The target was thioredoxin from Fusicatenibacter.

Target sequence: MVEKILDTEIEEKVLKADHPVILDFWNQGCGPCQALGPVLEELSEEEKDIKFYSIRIDEGKEAVKRFRVMAAPTLLFIKGGTVKKKTIGFRSKESIAAVIEEQLRA

Starting antibody Fv, numbered sequentially along each chain: VH: EVQLQQSGAELVRPGASVKLSCTASGFTITDYYIHWVKQRPEQGLEWIGRIDPGLDDTRYAPKFQDKATITADTSSNTAYLQLSSLTSEDTAVYYCTRDNEGTVIGMGYWGQGTTLTVSS VL: DIQMTQTTSSLSASLGDRVTISCRASQDIEGNLNWYQQKPDGTVKLLIYYASYLQSGVPSRFSGSGSGTDYSLTISNLEQEDIATYFCQQYDGDSSTFGGGTKLEIK

A model of the two together, with the target as the first chain:
């Protein structure tokens, strides 16, 4: 399940987490964001040691500024409080899984 | 109103360097990627590179890695493209662009272009 | 590096026609493809993003399609104002590549 979080939750749930995090920045009315949503939900059920969060860009301005999110959708792949990879635009399930193996499992 | 105002036309000699400017109004450049695009006469568009002005972080197309330097001055809200060791192949129109708002992936705002002529 | 190919460099059509402009990527780009219009005066506009989504303010006679490596832009009911060169672009995170362009002329 991809959990919606707020700006105030970033420090505890993302930066101080002992597990990998994938953070989805999205916006209403964004076609590629809507295509990405189901892909992330499916991955969240398969990758049980990874926490999947979402932040709506217009509701997460502090997180947008902190992570320098400049487009939607943006995925952040975070491990140990450090952003390991940032992707922009739609990515297939296979493409995201490859980033997980390369950046979050190594 | 979002605008990207580019510096005027340049006529330069081979071997020289030139620095083109792109001044933003209606937004703060540290909030967006700024790209540079080259177009030779009667040719297509070529992406040169982009800068994240807030981090002074740049990326370049391989073809331009040793030709172009992209910088920004956040206090003047201006991005720059410097081209070195100019040849006739550098004669072109150069555009600066900004990414669209956070709902669209694409270059939604374009400057008017700067014509660079390298004497042949 | 991803290469974008528009094999048709110029195209002539009549007012009211339906035209299709093709673009091919050297590898699967997963729909991360944009289309741009450049008017004869040099003005460039974003038309289509993410292969098929219409940019705000662009007439609905423009549409995009495709997946994987093969994409196309379709202009239905061609109008005089559609005289332009059309470029595809792949956008891969922090980098980008444009196609060579297709110049559209009205007979």
């Amino acid at each position: 399940m991809v959990e919606k979080i707020l700006d105030t939750e970033i420090e505890e749930k993302v930066l101080k987490a002992d597990h990998p995090v994938i953070l989805d920045f999205w916006n209403q009315g964004c076609g590629p964001c809507q295509a990405l949503g189901p892909v992330l939900e499916e991955l969240s059920e398969e990758e049980k040691d990874i926490k999947f969060y979402s932040i709506r860009i217009d509701e997460g301005k502090e997180a947008v500024k902190r992570f320098r999110v400049m487009a939607a959708p943006t995925l952040l792949f975070i491990k140990g409080g450090t952003v390991k990879k940032k992707t922009i635009g739609f990515r297939s399930k296979e493409s995201i899984a490859a980033v997980i193996e390369e950046q979050l499992r190594a | 109103e979002v605008q990207l105002q580019q510096s005027g036309a340049e006529l330069v000699r081979p071997g020289a360097s030139v620095k083109l400017s792109c001044t933003a109004s209606g937004f703060t450049i540290t909030d967006y990627y700024i790209h540079w695009v080259k177009q030779r006469p009667e040719q297509g568009l070529e992406w040169i590179g982009r800068i994240d002005p807030g981090l002074d972080d740049t990326r370049y197309a391989p073809k331009f890695q040793d030709k172009a330097t992209i910088t920004a001055d956040t206090s003047s809200n201006t991005a720059y493209l410097q081209l070195s060791s100019l040849t006739s192949e550098d004669t072109a129109v150069y555009y600066c662009t900004r990414d669209n708002e956070g709902t669209v992936i694409g270059m939604g705002y374009w400057g008017q272009g700067t014509t660079l002529t390298v004497s042949s | 590096d991803i290469q974008m190919t528009q094999t048709t460099s110029s195209l002539s059509a009549s007012l009211g026609d339906r035209v299709t402009i093709s673009c091919r990527a050297s590898q699967d780009i997963e729909g991360n493809l944009n289309w741009y219009q450049q008017k004869p005066d040099g003005t460039v506009k974003l038309l289509i993003y993410y292969a098929s989504y219409l940019q705000s303010g662009v007439p609905s006679r423009f549409s995009g399609s495709g997946s994987g490596t093969d994409y196309s832009l379709t202009i239905s009911n061609l109008e005089q104002e559609d005289i332009a060169t059309y470029f595809c672009q792949q956008y891969d995170g922090d980098s980008s590549t444009f196609g060579g362009g297709t110049k559209l002329e009205i007979k």

All structures and outcomes below were computed rather than measured, and real binding may differ.

Light-chain Asn32Trp merited a look, because it greatly impaired predicted binding. In CDR-L1, Asn32 had formed a hydrogen bond to the backbone of target Phe90, whereas the mutant could not be placed reliably on the target. The bulky indole probably did not fit where a small amide had approached the main chain. The starting design remained the parent sequence, the best so far and the basis for further swaps.

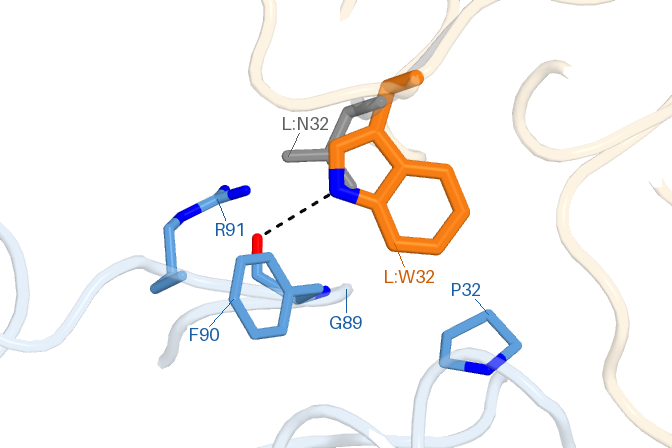
Light-chain Asn32Trp, with the old side chain in gray, the new one in orange and target Pro32, Gly89, Phe90 and Arg91 in blue. These views use one predicted model apiece and draw its polar contacts as dashes; the text goes by what most predictions agree on, which may be fewer bonds.

Predicted binding after heavy-chain Asn100Pro and light-chain Asn32Ala was far weaker, and no dependable binding mode emerged. Asn100, in CDR-H3, had made no consistent target contact, although proline there could have distorted the loop. Alanine could not supply the side-chain hydrogen bond that Asn32 had made to target Phe90. Either swap may have been responsible, and neither was kept.

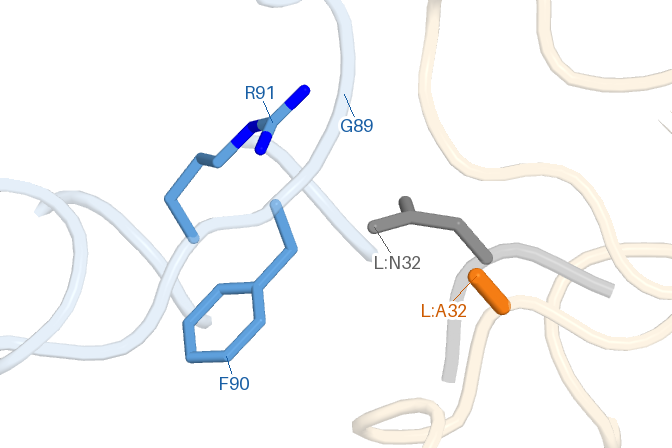
Light-chain Asn32Ala beside target Gly89, Phe90 and Arg91.

Consider heavy-chain Gly54Leu, Asp56Gly and Gly102Lys. Together they helped predicted binding, and this mutant became the parent sequence. In CDR-H2, Gly54 had only grazed target Arg68, whereas Leu54 packed against it; position 56 had no lasting contact before or after. In CDR-H3, Lys102 preserved the main-chain hydrogen bond with target Ala72, added one to the backbone of Val69 and lay against Met70. Elsewhere, light-chain Glu30 gained packing against target Arg91, and heavy-chain Asp52 lost its packing against target Met70. The longer side chains plausibly filled space that the glycines had left empty, but no swap was tested alone.

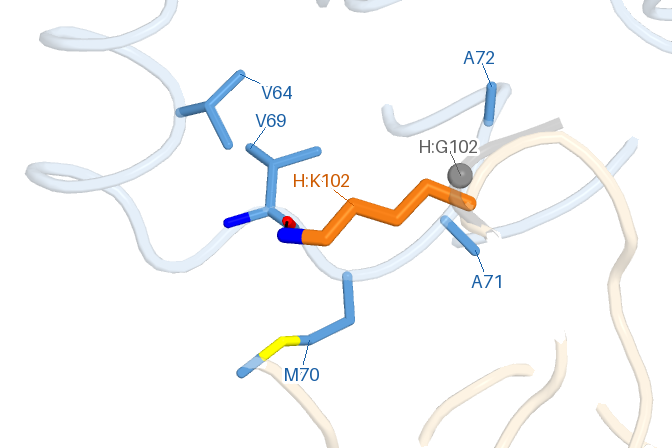
Heavy-chain Gly102Lys with target Val64, Val69, Met70, Ala71 and Ala72.

Heavy-chain Val104Met and Ile105Leu with light-chain Glu30Asp deserved attention, because they impaired modelled binding. Met104 brushed target Ala72 and Gly89, where valine had made no stable contact, and Leu105 kept isoleucine's packing with target Ile88 but not with Ala72. Glu30, in CDR-L1, had rested against target Arg91 and Ser92 and hydrogen-bonded to the serine's backbone and side chain. Aspartate, one methylene shorter, hardly reached them. That shortfall may have contributed alongside the CDR-H3 changes, and the parent sequence was retained.

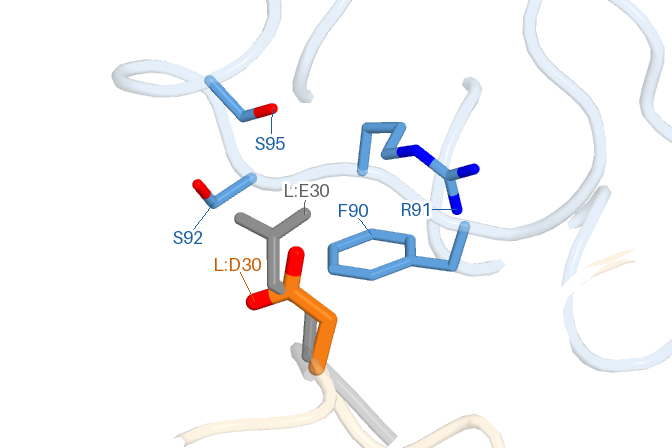
Light-chain Glu30Asp near target Phe90, Arg91, Ser92 and Ser95.

Computed binding after heavy-chain Val104Ile was about the same. Neither residue engaged the target consistently, so the added methyl group apparently had little to act on. The swap was not carried forward.

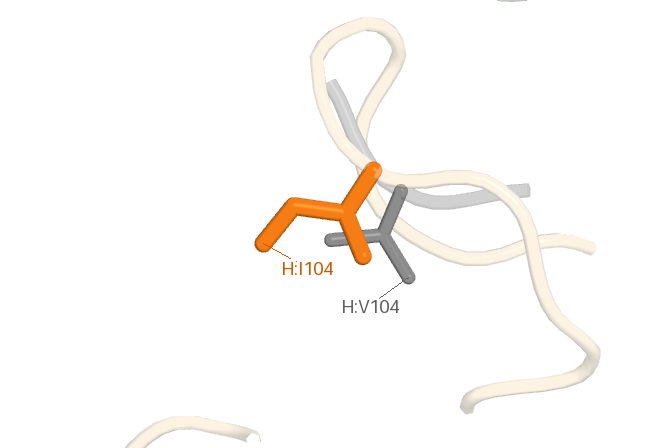
Heavy-chain Val104Ile, with no target residue close enough to be drawn.

We turn to heavy-chain Asp52Lys and Leu54Tyr with light-chain Tyr53Met. They severely hurt predicted binding and left the complex without a reliable arrangement. In the parent sequence, Asp52 formed a salt bridge with target Arg68, Leu54 packed on the same arginine, and Tyr53 in CDR-L2 lay against target Gly31. A positive lysine facing the arginine was a likely source of repulsion, though the other swaps could have contributed. All were discarded.

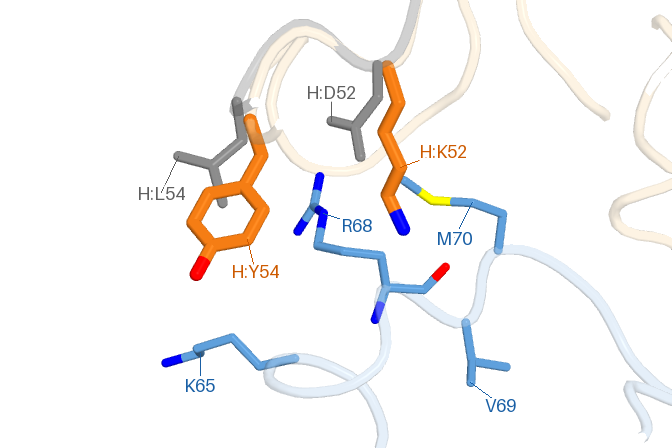
Heavy-chain Asp52Lys and Leu54Tyr laid onto the pose of the parent sequence, with target Lys65, Arg68, Val69 and Met70.

Heavy-chain Thr30Val and Ile105Ala with light-chain Glu30Ile were of interest, because they sharply reduced expected binding. Thr30, in CDR-H1, had made a backbone hydrogen bond to target Arg68, Ile105 had packed on target Ala72 and Ile88, and Glu30 had bonded to target Ser92. The mutant's position on the target was uncertain, so new contacts could not be assigned. Losing the glutamate's polar group while shrinking residue 105 may have removed too much support, and the mutant was dropped.

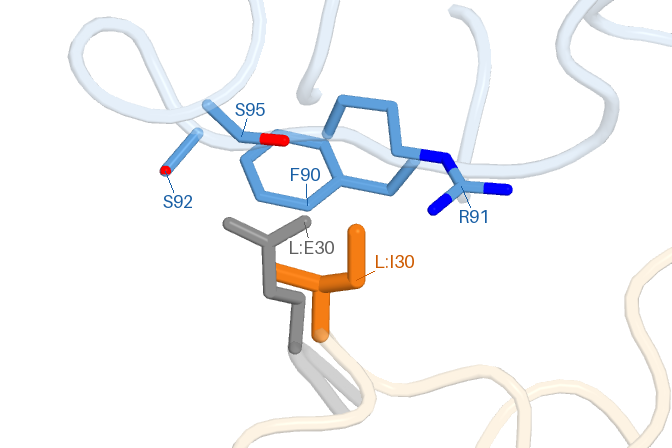
Light-chain Glu30Ile overlaid on the pose of the parent sequence, with target Phe90, Arg91, Ser92 and Ser95.

Modelled binding after heavy-chain Asp31Asn and Tyr32Asp with light-chain Gly93Phe was far weaker. The CDR-H1 positions skimmed target Met70 both before and after, while Phe93 in CDR-L3 packed against target Ile88, which glycine had scarcely reached. Heavy-chain Lys102, however, lost its hydrogen bond to the backbone of target Val69. These modest changes did not readily explain so large a decline. The parent sequence stood.

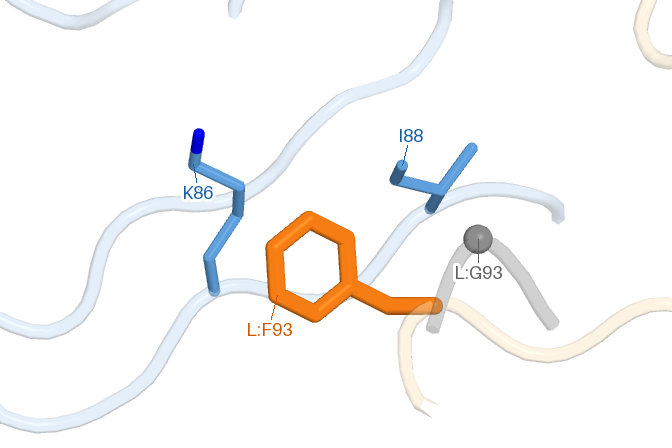
Light-chain Gly93Phe with target Lys86 and Ile88.

Consider light-chain Glu30Ser on its own. It hurt predicted binding and was not kept. Serine settled against target Phe90 but gave up the glutamate's packing with Arg91 and Ser92 and its hydrogen bonds to Ser92. New packing of heavy-chain Lys102 on target Ala71, light-chain Tyr50 on target Ala35 and light-chain Asp92 on target Arg91 did not compensate. This isolated swap suggested that position 30 needed a polar side chain long enough to reach target Ser92.

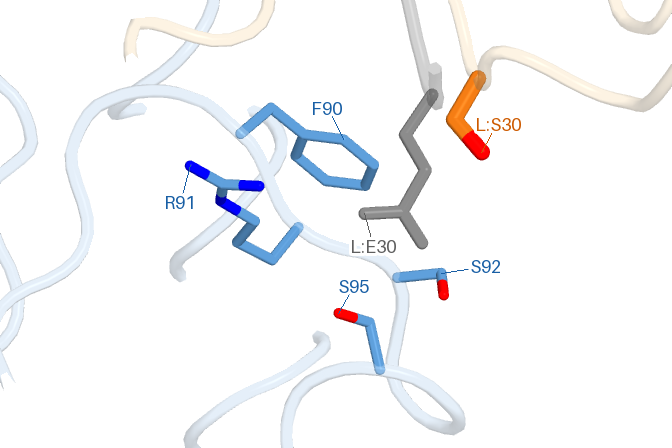
Light-chain Glu30Ser beside target Phe90, Arg91, Ser92 and Ser95.

Heavy-chain Leu54Phe with light-chain Tyr50Trp merited a look, because the pair hardly moved computed binding. Phe54 lay against target Arg68 as leucine had. In CDR-L2, Trp50 retained tyrosine's contacts with target Pro32 and Phe90 and extended to Gly31 and Ala35. The larger side chains thus seemed to be accommodated without net benefit, and neither was adopted.

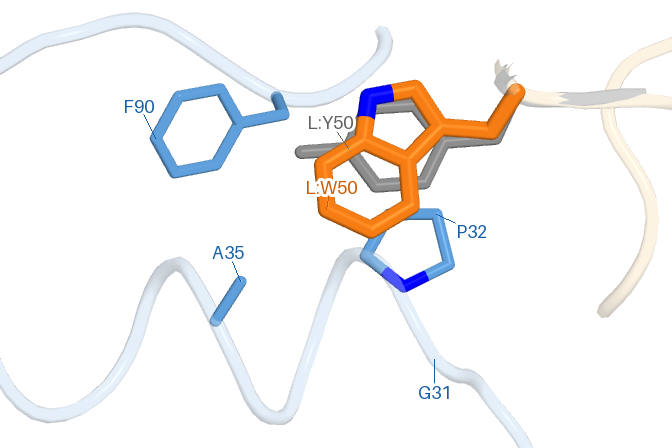
Light-chain Tyr50Trp with target Gly31, Pro32, Ala35 and Phe90.

Expected binding after heavy-chain Thr30Ile and light-chain Tyr53Trp was essentially unchanged. Ile30 kept the hydrogen bond to target Arg68, as suited a contact made through the binder's backbone. Trp53 maintained packing with target Gly31 and added Gln34. Nearby, light-chain Tyr49 gained a hydrogen bond to the backbone of target Gly29 and packing with Pro32, and light-chain Tyr50 met target Gly31. The extra contacts brought no evident advantage, and the parent sequence stayed as it was.

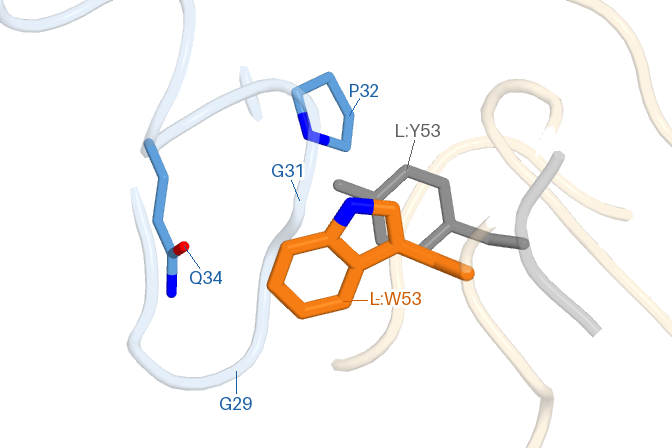
Light-chain Tyr53Trp near target Gly29, Gly31, Pro32 and Gln34.

We turn to heavy-chain Asp31Tyr, Leu54Tyr and Ile105Arg. They greatly hurt predicted binding, and no trustworthy complex was obtained. Asp31 had lightly touched target Met70, Leu54 had packed on target Arg68, and Ile105 had sat against target Ala72 and Ile88. Burying a long, charged arginine on that nonpolar patch may have been costly. Tyr54 had also appeared in an earlier mutant that fared as poorly, however, so the cause remained unresolved. None of the swaps was kept.

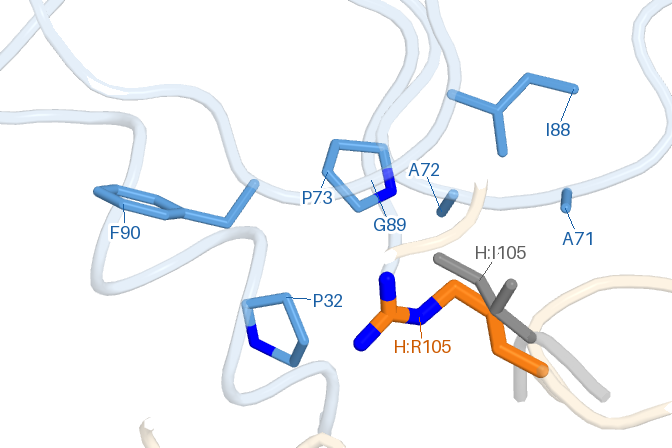
Heavy-chain Ile105Arg among target Pro32, Ala71, Ala72, Pro73, Ile88, Gly89 and Phe90.

Heavy-chain Ile105Pro with light-chain Gln55Asn deserved attention, because the pair improved modelled binding. Pro105 relinquished isoleucine's packing with target Ala72 and Ile88 and merely grazed Ala71, while CDR-L2 position 55 had no persistent contact in either form. Light-chain Tyr50 left target Phe90, packed on Pro73 and Gly89, and hydrogen-bonded to the backbone of Ala72. Proline may have stiffened CDR-H3 or made room for this rearrangement, although its effect was not separated from that of Asn55. Both swaps entered the parent sequence.

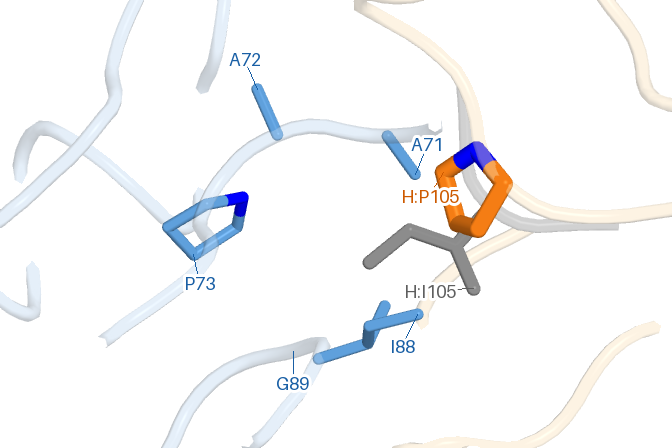
Heavy-chain Ile105Pro with target Ala71, Ala72, Pro73, Ile88 and Gly89.

Predicted binding after light-chain Asn32Ser, Tyr50Phe and Asp92Asn was weaker. Ser32 lost asparagine's packing with target Gly89 and its hydrogen bond to the Phe90 backbone, only brushing Ile88 and Arg91. Phe50, lacking the hydroxyl, lost the bond to target Ala72 and traded Pro73 for Ile88 while staying on Pro32 and Gly89. Position 92 in CDR-L3 shifted its marginal contact from target Arg91 to Ile88. Light-chain Glu30 gained a salt bridge with target Arg91 but lost its hydrogen bonds to Ser92. The thinner hydrogen-bond network plausibly explained the decline, and the mutant was set aside.

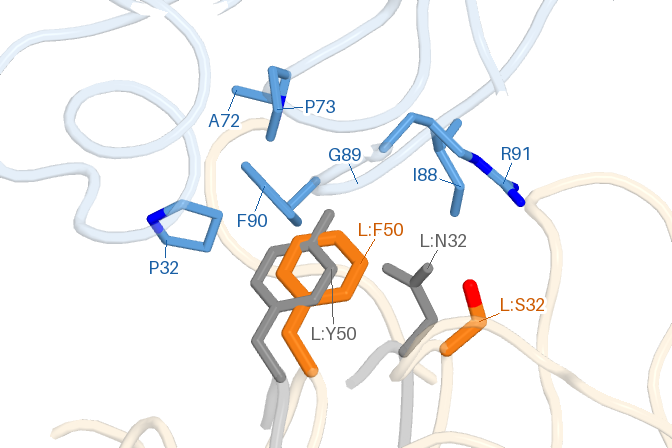
Light-chain Tyr50Phe and Asn32Ser with target Pro32, Ala72, Pro73, Ile88, Gly89, Phe90 and Arg91.

Consider light-chain Tyr50Gly. It helped predicted binding and was taken into the parent sequence. Tyrosine had packed on target Pro32, Pro73 and Gly89 and bonded to the Ala72 backbone, whereas glycine scarcely touched Pro32, against which light-chain Tyr49 now packed. The contacts alone did not explain the gain. Removing the ring may have relieved crowding or let CDR-L2 settle more comfortably.

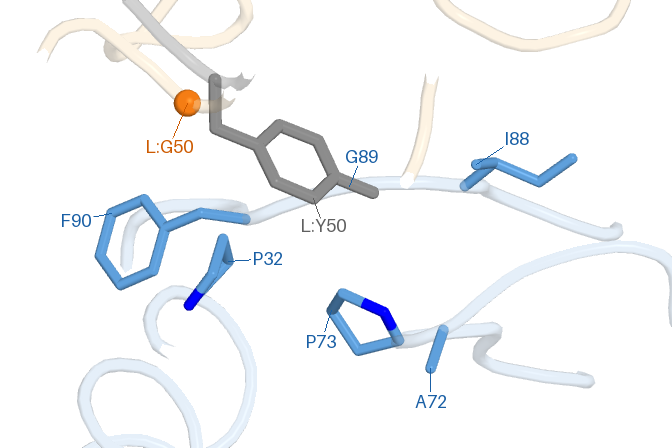
Light-chain Tyr50Gly with target Pro32, Ala72, Pro73, Ile88, Gly89 and Phe90.

The best design overall carried heavy-chain Gly54Leu, Asp56Gly, Gly102Lys and Ile105Pro with light-chain Tyr50Gly and Gln55Asn. Its interface was modelled with confidence, and its predicted binding was far better than that of the starting design.

Final sequence: VH: EVQLQQSGAELVRPGASVKLSCTASGFTITDYYIHWVKQRPEQGLEWIGRIDPLLGDTRYAPKFQDKATITADTSSNTAYLQLSSLTSEDTAVYYCTRDNEKTVPGMGYWGQGTTLTVSS VL: DIQMTQTTSSLSASLGDRVTISCRASQDIEGNLNWYQQKPDGTVKLLIYGASYLNSGVPSRFSGSGSGTDYSLTISNLEQEDIATYFCQQYDGDSSTFGGGTKLEIK

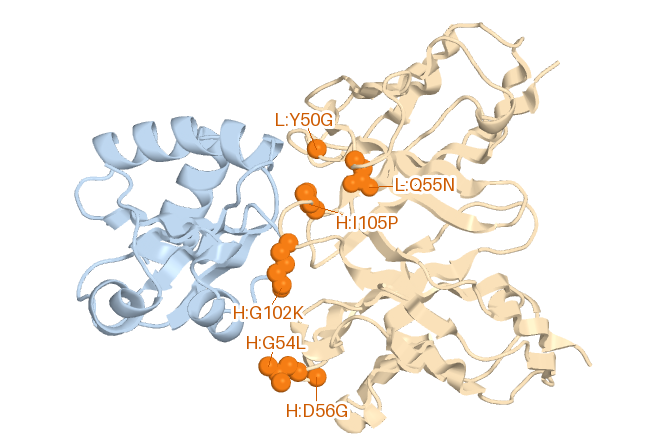
The whole final complex, with the target in pale blue, the binder in pale orange and the side chains that differ from the start as orange spheres.

Taken together, the predictions favored a binder that held two stretches of this thioredoxin, often by their backbone. Along target Arg68 to Ala72, they favored acidic heavy-chain Asp52 paired with the arginine, nonpolar heavy-chain residues 54 and 55 packed against it, and a backbone hydrogen bond from heavy-chain position 30. Heavy-chain Tyr33 and the long Lys102 covered target Met70, with Lys102 also bonding to the target's main chain. Along target Gly89 to Ser92, they favored the compact amide of light-chain Asn32 and the reach of light-chain Glu30. Near target Gly31 and Pro32, the preferred arrangement had aromatic light-chain residues 49 and 53, with glycine at light-chain position 50 and proline at heavy-chain position 105.

The predictions argued against shortening light-chain Glu30 or putting a bulky residue in place of light-chain Asn32. Less directly, because these came only in combined swaps, they also disfavored positive charge at heavy-chain positions 52 and 105. Mutants with larger aromatic rings in CDR-L2 gained contacts without gaining predicted binding, so fit and well-placed hydrogen bonds appeared to matter more than bulk.